Designing an antibody Fv against an Emticicia response regulator

The target is a LytR/AlgR family response regulator transcription factor from Emticicia: MTQINLNFKTSILPNEMMYFVAGINYTIIYYKNRTEIICVPLKKIEEKLQSYPFCRIHKSYLVNVNYMSDRKTRYLIEMTDNSILTISRRKTSAFKKFLKKNASVKALTKKRVINADYPAPESK

The starting binder is an antibody Fv: VH: EVKLEESGGGLVQPGGSMKLSCAASGFTPGDVFMDWVRQSPEKGLEWVAEIGDDVSDGAIHYAESVKGRFTVSRDDSKSSVYLQMNSLRAEDTGIYYCSGDDFDYWGQGTLVTVSA VL: QVVLTQSPGIMSASPGEKVTITCSASSSVLEMYWFQQKPGTSPKLWIYSTSDLESGVPARFRGSGSGTSYSLTISRMEAEDAATYYCQQPLYYPVTFGGGTKLEIK

The two are predicted to dock like this:
Amino acid sequence: MTQINLNFKTSILPNEMMYFVAGINYTIIYYKNRTEIICVPLKKIEEKLQSYPFCRIHKSYLVNVNYMSDRKTRYLIEMTDNSILTISRRKTSAFKKFLKKNASVKALTKKRVINADYPAPESK
Amino acid sequence: EVKLEESGGGLVQPGGSMKLSCAASGFTPGDVFMDWVRQSPEKGLEWVAEIGDDVSDGAIHYAESVKGRFTVSRDDSKSSVYLQMNSLRAEDTGIYYCSGDDFDYWGQGTLVTVSA
Amino acid sequence: QVVLTQSPGIMSASPGEKVTITCSASSSVLEMYWFQQKPGTSPKLWIYSTSDLESGVPARFRGSGSGTSYSLTISRMEAEDAATYYCQQPLYYPVTFGGGTKLEIK
């Protein structure tokens, strides 16, 4: 596995990365067992990971599709750490095309048959 | 040009059955999420059912009020989505819309009247 | 399920007036969608993902909100804006709509 340099201090192995979350001037890296904050725009990270199975599902989310565990609704996915992320409407077509090209993710959609309903979180 | 056209509505007695069809042109139904939505003066807009795209393996979800009575299906070779409605009740009366591509496209609707 | 309550149920506005329609959710949602419907026609997606205007929607429309409180605003009412507006949350099952706000021109 090739390390990818994100900046002077941070290098990653793509297979250890679950997803990235953009803030205003930073990006949060979600590893399998820890998180890290870096001052690198999500767009630049996306460019460096073009050849890996990362999909931009939202202006704020870049996800490794190998760590997606479930599709809860047309707009909601669950990651293997039980995080719920939103697929933006503008990204749904690109997300579908990405999944069709990545045959390993097709088993994820079959898992959805068992989880037919996903209710909203209850209010306090 | 994307078009959706519902058909199959009409008058039916309570307890009866009816099958609605939605003919799609300009796209294949399996490429997008498709929904049935109904409208009545008493309830307004009410989501009825969803059938997912091919990536979602056509996963199906129903409103609680229609579970066990309605069945949604898709036939991509006919570019059509169907809603089989059984054990119909007066509260099922309304205009039934077929909607596609995450509610981006809507047909004209077909009227279903459930009355003794 | 998420119950969406729109306010007001009916309102009138003169041309050029600012109009605000609200949608309150019974539990936190991530995004709100808005539909416009004129008599005898199907609903049209108008605003998606809370604040994004669908293609062809005039720039005088704005969507905003978060959590349980969302709104649709028209900066300057025009006669063609008279319609019924529905909010919708499509993110959680069951997909739900608000009861609608009928907007009339004075």

The site is rich in positive charge. Target Arg74 sits among acidic heavy-chain residues, Arg89 meets both chains, and Lys96 and Lys100 face the heavy-chain loops. The light chain covers target Thr73, Tyr75, Leu76 and a loop stretch from Tyr118 to Pro121.

Binder residues carry H: or L: for heavy or light chain, and target residues have no prefix. Numbering is sequential along each chain. Nothing is measured in a lab: structures and outcomes alike are computed predictions. Each trial edits the parent sequence, the best design so far.

1. H:Ser56 grazes Arg71, while L:Leu91 rests on Tyr75 and Leu76 and hydrogen-bonds to Thr73 through its backbone. Are H:serine 56 to aspartate and L:leucine 91 to phenylalanine likely to reinforce the interaction? Yes, the prediction improves, and both edits are kept. H:Asp56 forms a salt bridge with Arg112, L:Phe91 retains the leucine's contacts, and H:His61 gains a hydrogen bond to Asp117. Either the charge pairing or an aromatic ring beside Tyr75 could be responsible.

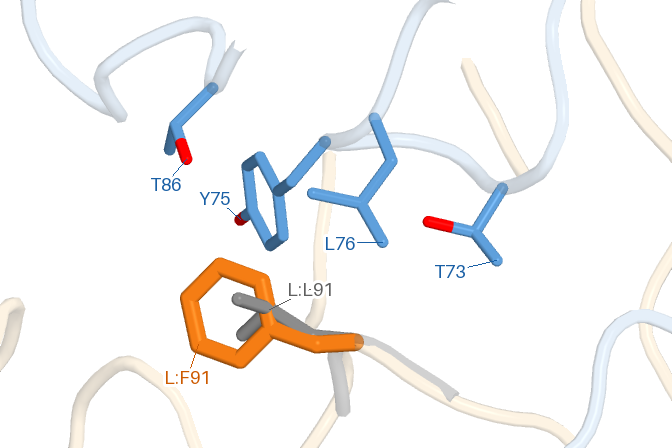
L:leucine 91 to phenylalanine is shown with Thr73, Tyr75 and Leu76, with the old side chain gray, the new one orange and target residues blue. Throughout, dashed lines are the polar contacts of just the one model drawn; only those that persist from model to model count as bonds in the text.

2. H:Asp57 brushes Thr109 and Lys110, and L:Tyr92 lies against Leu76 and the stretch from Tyr118 to Pro121. What is the net effect of H:aspartate 57 to asparagine with L:tyrosine 92 to valine? A large predicted loss in binding, so the parent sequence stays. H:Asn57 meets Val113, but L:Val92 has no lasting contact, and L:Phe91 loses its bond to Thr73. Valine is probably too short to span the surface the ring covers.

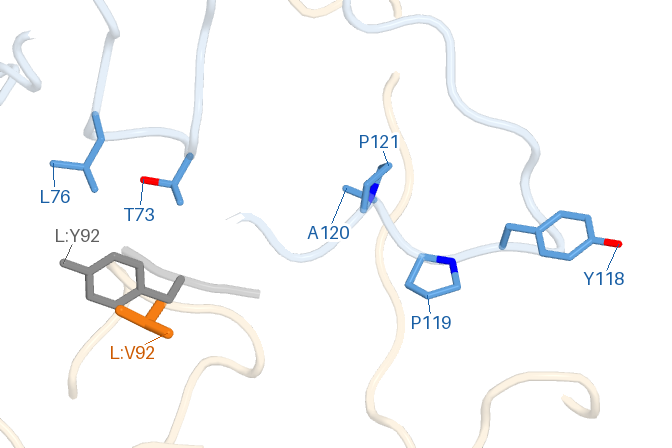
L:tyrosine 92 to valine is shown with Leu76 and Tyr118 through Pro121.

3. H:Ala59 just reaches Arg112. L:Tyr93 contacts Thr73, Asp117 and Tyr118, pairing backbones with the last. Do H:alanine 59 to serine and L:tyrosine 93 to serine raise binding? They don't; predicted binding falls, and both are dropped. H:Ser59 grazes Ile114, and L:Ser93 keeps the backbone pairing but leaves Thr73. That reduced coverage, or the loss of the salt bridge from H:Asp56 to Arg112, may explain the decline.

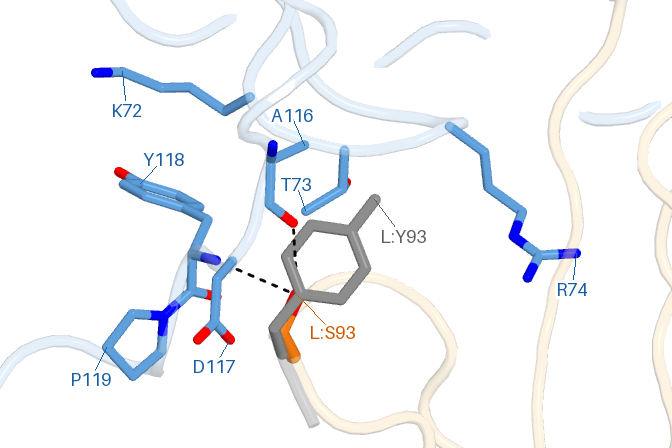
L:tyrosine 93 to serine is shown with Thr73, Asp117 and Tyr118.

4. H:Phe33 lies against Arg71 and Arg74, and H:Asp35 pairs with Arg74. How would you rate H:phenylalanine 33 to tyrosine with H:aspartate 35 to glutamate? Harmful, by prediction, so neither is kept. H:Glu35 preserves the salt bridge, but H:Tyr33 leaves Arg71, and H:Asp31 loses Lys100. Although other salt bridges form, the two larger side chains may fit less well around Arg74.

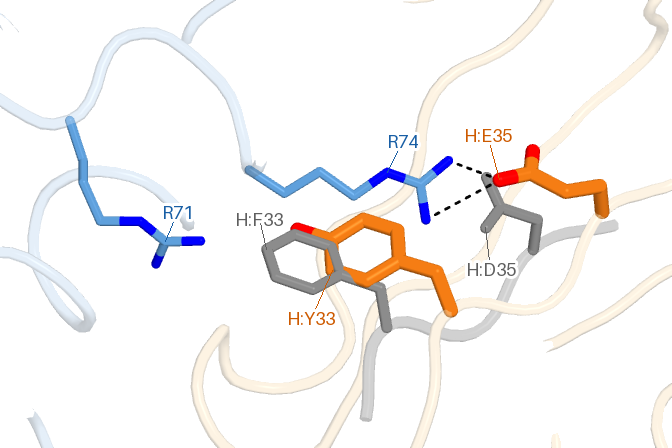
H:phenylalanine 33 to tyrosine and H:aspartate 35 to glutamate are shown with Arg71 and Arg74.

5. H:Asp57 skims Thr109 and Lys110, while H:Asp102 contacts Tyr75 and forms a salt bridge with Arg74. If the binder carried H:aspartate 57 to alanine and H:aspartate 102 to asparagine, would binding get stronger? Yes, it is predicted to, and both edits join the parent sequence. H:Ala57 grazes Lys111, H:Asn102 hydrogen-bonds to Arg74 while keeping Tyr75, and H:Asp31 gains a salt bridge with Lys96. Arg74 already pairs with H:Asp35 and H:Glu50, so a neutral partner may suit it better than a third acid, though neither edit is tested alone.

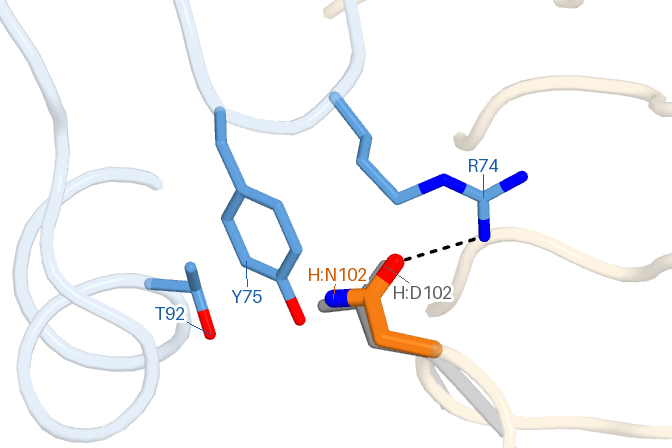
H:aspartate 102 to asparagine is shown with Arg74, Tyr75 and Thr92.

6. H:Asp53 and H:Ala57 lightly touch Lys96 and Lys111, respectively. L:Tyr48 rests on Arg89 and Arg90, hydrogen-bonding to the latter. Do H:aspartate 53 to serine, H:alanine 57 to glutamate and L:tyrosine 48 to phenylalanine improve on the parent sequence? No, modelled binding declines, and all are discarded. H:Ser53 makes no stable contact, H:Glu57 meets Lys110, and L:Phe48 keeps the packing without the hydrogen bond. Lys96 also loses its contacts with H:Asp31 and H:Val55, so a looser hold on that helix may contribute.

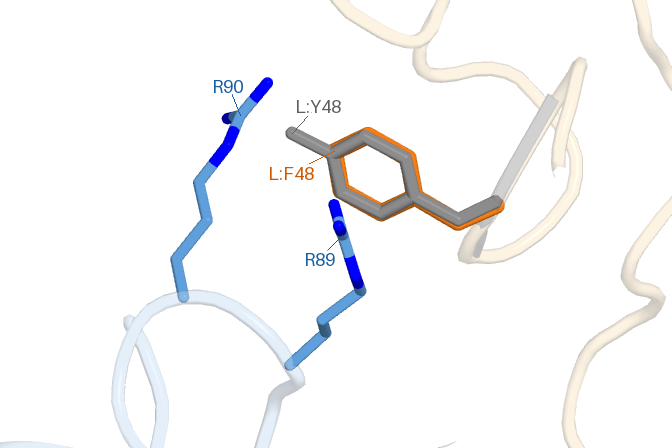
L:tyrosine 48 to phenylalanine is shown with Arg89 and Arg90.

7. H:Asn102 engages Arg74 and Tyr75, and L:Tyr93 engages Thr73, Asp117 and Tyr118. Is the interaction likely to be reinforced by H:asparagine 102 to arginine with L:tyrosine 93 to phenylalanine? No, it is predicted to be severely undermined, and the parent sequence stands. The binder shifts: H:Arg102 contacts Tyr75 and Arg89 and bonds to Ile87 and Thr92, while L:Phe93 leaves Tyr118 for Arg74. Repulsion between the new arginine and Arg74 plausibly drives the move.

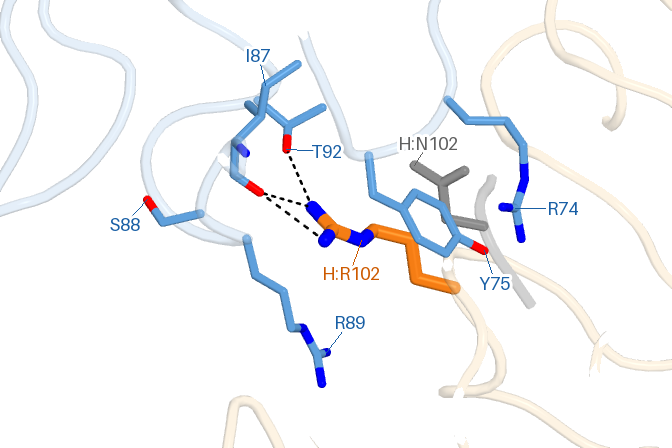
H:asparagine 102 to arginine is shown with Arg74, Tyr75, Ile87, Arg89 and Thr92.

8. H:Asp56 now only grazes Arg71, L:Asp52 has no lasting contact, and L:Tyr93 still meets Thr73, Asp117 and Tyr118. What is the net effect of H:aspartate 56 to proline, L:aspartate 52 to asparagine and L:tyrosine 93 to histidine? A predicted gain in binding, and all three are carried forward. H:Pro56 nestles against Arg71, Leu108 and Arg112, while H:Asp53 and the H:Val55 backbone newly engage Arg71. L:His93 keeps Thr73, Asp117 and the backbone pairing, and adds a hydrogen bond to the Tyr118 backbone. L:Asn52 still lacks a partner. Proline may steady its loop in a close-fitting shape, but the credit cannot be divided.

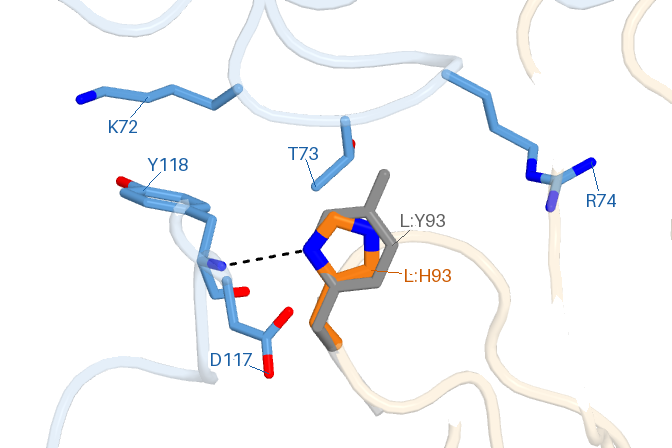
L:tyrosine 93 to histidine is shown with Thr73, Asp117 and Tyr118.

9. The H:Gly58 backbone bonds to Asn115, and L:Tyr33 lies against Tyr75 and Arg89. Do H:glycine 58 to serine and L:tyrosine 33 to arginine raise binding? They don't; they lower it in the prediction and are dropped. H:Ser58 loses the hydrogen bond, and its loop slips off Leu108. L:Arg33 bonds to Tyr75 but brings positive charge near Arg89. Both repulsion and the loss of glycine's backbone freedom could matter.

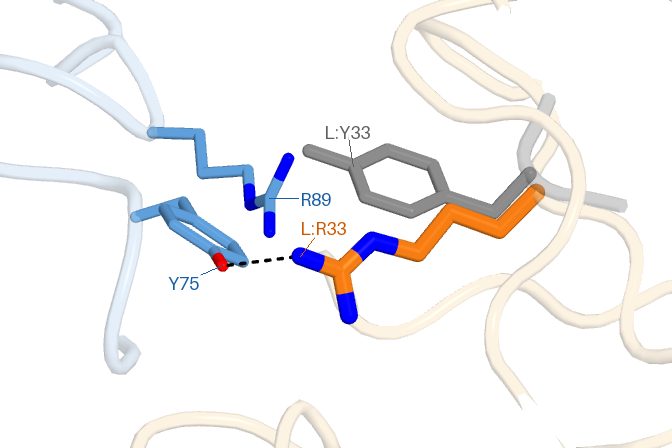
L:tyrosine 33 to arginine is shown with Tyr75 and Arg89.

10. H:Ala57 contacts Lys111 and pairs backbones with Arg112, while H:Phe103 rests on Arg74. How do H:alanine 57 to valine and H:phenylalanine 103 to leucine rate? Neutral for predicted binding, so the parent sequence is unchanged. H:Val57 keeps both contacts, which makes sense where the hydrogen bond belongs to the backbone. H:Leu103 only skims Arg74 and H:Asn102 loses its hydrogen bond there; the contacts do not explain why this costs so little.

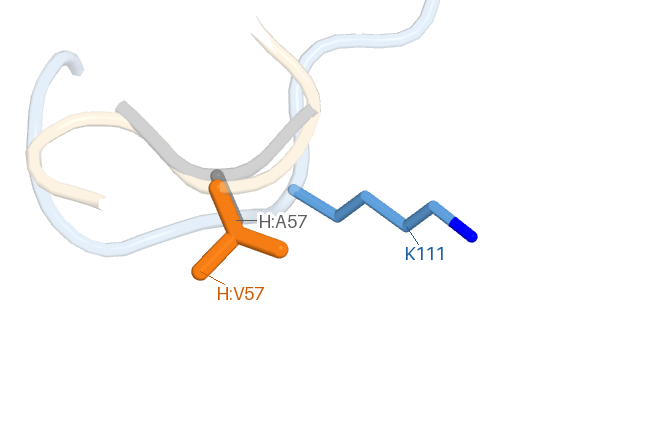
H:alanine 57 to valine is shown with Lys111.

11. H:Asp35 forms a salt bridge with Arg74, and L:Leu30 brushes Leu76 and Thr86. With H:aspartate 35 to tyrosine and L:leucine 30 to alanine, would binding get stronger? No, it is predicted to weaken greatly, and neither edit is kept. The binder cannot be placed reliably, so no new contacts can be read. The likelier cause is replacing an acidic partner of Arg74 with a bulky neutral ring.

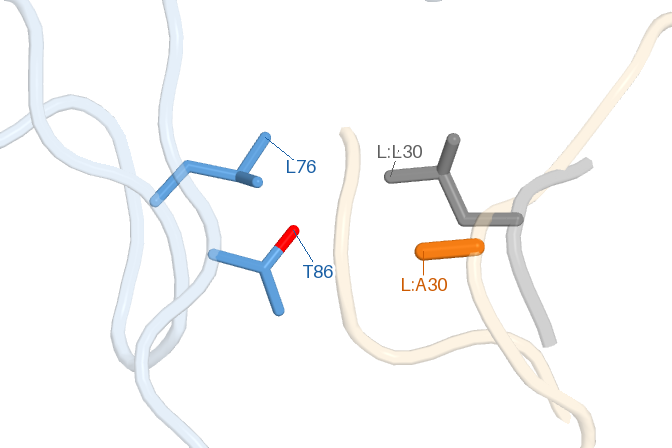
L:leucine 30 to alanine is shown with Leu76 and Thr86.

12. L:Leu30 grazes Leu76 and Thr86, while L:Pro90 and L:Phe91 press on Tyr75, the latter also bonding to Thr73. Do L:leucine 30 to tyrosine, L:proline 90 to tryptophan and L:phenylalanine 91 to leucine improve on the parent sequence? No, computed binding declines sharply, and all are discarded. The complex is too uncertain to interpret. Since the starting design accommodates L:Leu91, crowding by the new tryptophan or tyrosine is the more plausible cause.

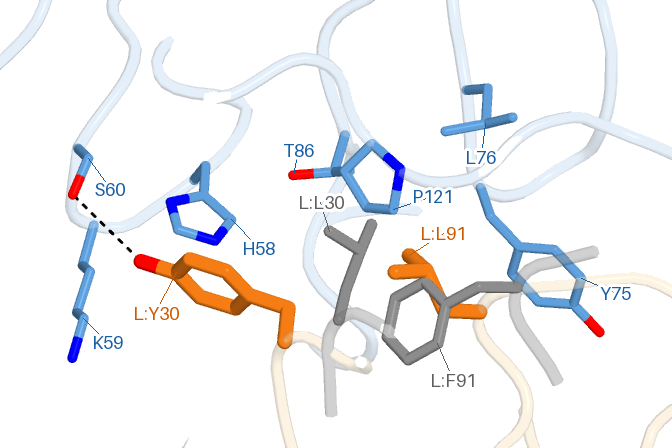
L:phenylalanine 91 to leucine and L:leucine 30 to tyrosine are shown with Tyr75, Leu76, Thr86 and Pro121.

13. L:Tyr92 covers Leu76 and Tyr118 through Pro121, and L:Val95 just reaches Arg74. Are L:tyrosine 92 to phenylalanine and L:valine 95 to arginine likely to reinforce the interaction? No, the prediction is far worse, and the parent sequence stays. L:Phe92 keeps the loop stretch but loses Leu76, while L:Arg95 sits close to Arg74. Like-charge repulsion probably does much of the harm, though the missing hydroxyl may contribute.

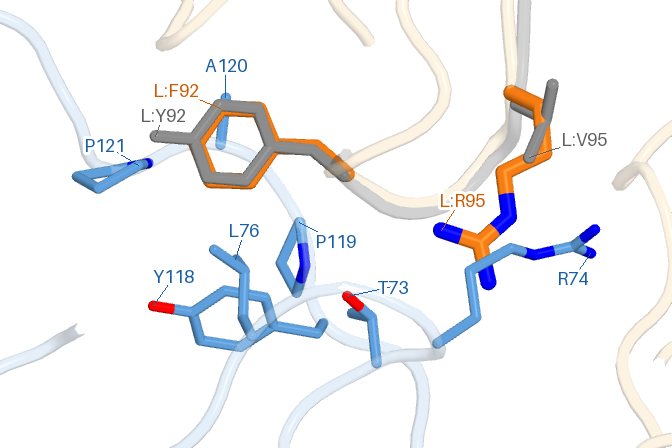
L:tyrosine 92 to phenylalanine and L:valine 95 to arginine are shown with Arg74, Leu76 and Tyr118 through Pro121.

14. H:Val55 contacts Lys96, Leu99 and Leu108, and its backbone bonds to Arg71. L:Tyr48 rests on Arg89 and bonds to Arg90. What is the net effect of H:valine 55 to glutamate with L:tyrosine 48 to proline? Essentially none is predicted, and neither is adopted. H:Glu55 lies along Lys96, Leu99 and Lys100, L:Pro48 keeps only Arg89, and H:Asp53 loses its salt bridge with Arg71. A new bridge from H:Asp54 to Lys96 may offset the losses, and the bond to Arg90 appears dispensable.

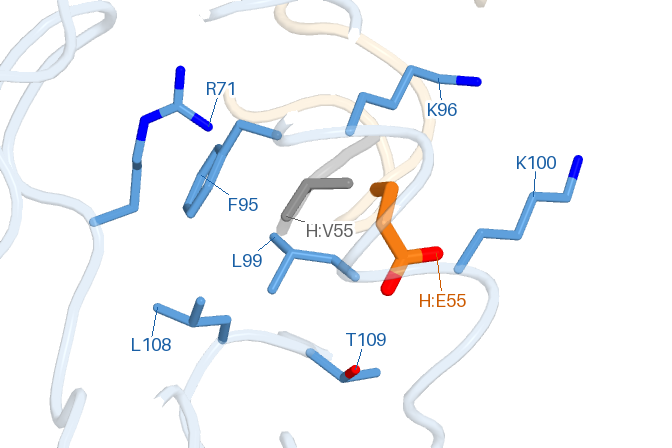
H:valine 55 to glutamate is shown with Arg71, Lys96, Leu99, Lys100 and Leu108.

The best design comes from trial 8 and is predicted to bind far better than the start. It carries H:Pro56, H:Ala57, H:Asn102, L:Asn52, L:Phe91 and L:His93: VH: EVKLEESGGGLVQPGGSMKLSCAASGFTPGDVFMDWVRQSPEKGLEWVAEIGDDVPAGAIHYAESVKGRFTVSRDDSKSSVYLQMNSLRAEDTGIYYCSGDNFDYWGQGTLVTVSA VL: QVVLTQSPGIMSASPGEKVTITCSASSSVLEMYWFQQKPGTSPKLWIYSTSNLESGVPARFRGSGSGTSYSLTISRMEAEDAATYYCQQPFYHPVTFGGGTKLEIK

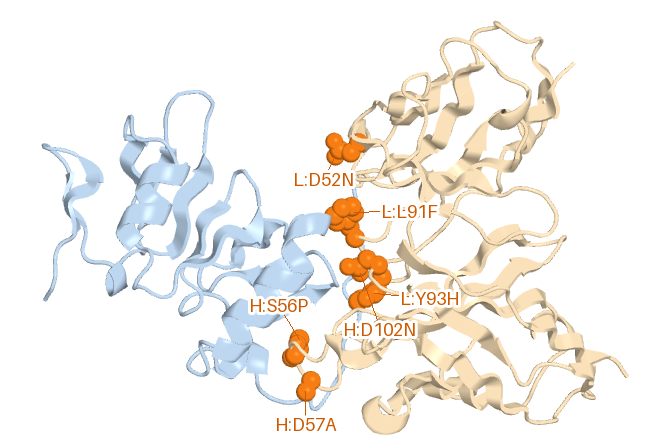
The final complex is shown with the target pale blue, the binder pale orange and side chains that differ from the start as orange spheres.

Because edits always come in groups, the preference at each position is an inference. Around Arg74, the predictions favor acids at H:Asp35 and H:Glu50, a neutral amide at H:Asn102 and a ring at H:Phe33. Arg89 likewise takes acidic partners, H:Asp104 and L:Glu54. Tyr75 is best served by the rings of L:Tyr33, L:Pro90 and L:Phe91, and the stretch from Asp117 to Pro121 by L:Tyr92 and L:His93. Compact H:Pro56, H:Ala57 and H:Gly58 let their loop lie close to the target, with the latter two making backbone hydrogen bonds.

The predictions leave some freedom at H:Val55, H:Ala57, H:Phe103 and L:Tyr48. They disfavor positive charge near Arg74 or Arg89, extra bulk at H:Asp35 or L:Pro90, and small side chains in place of the rings at L:Tyr92 and L:His93.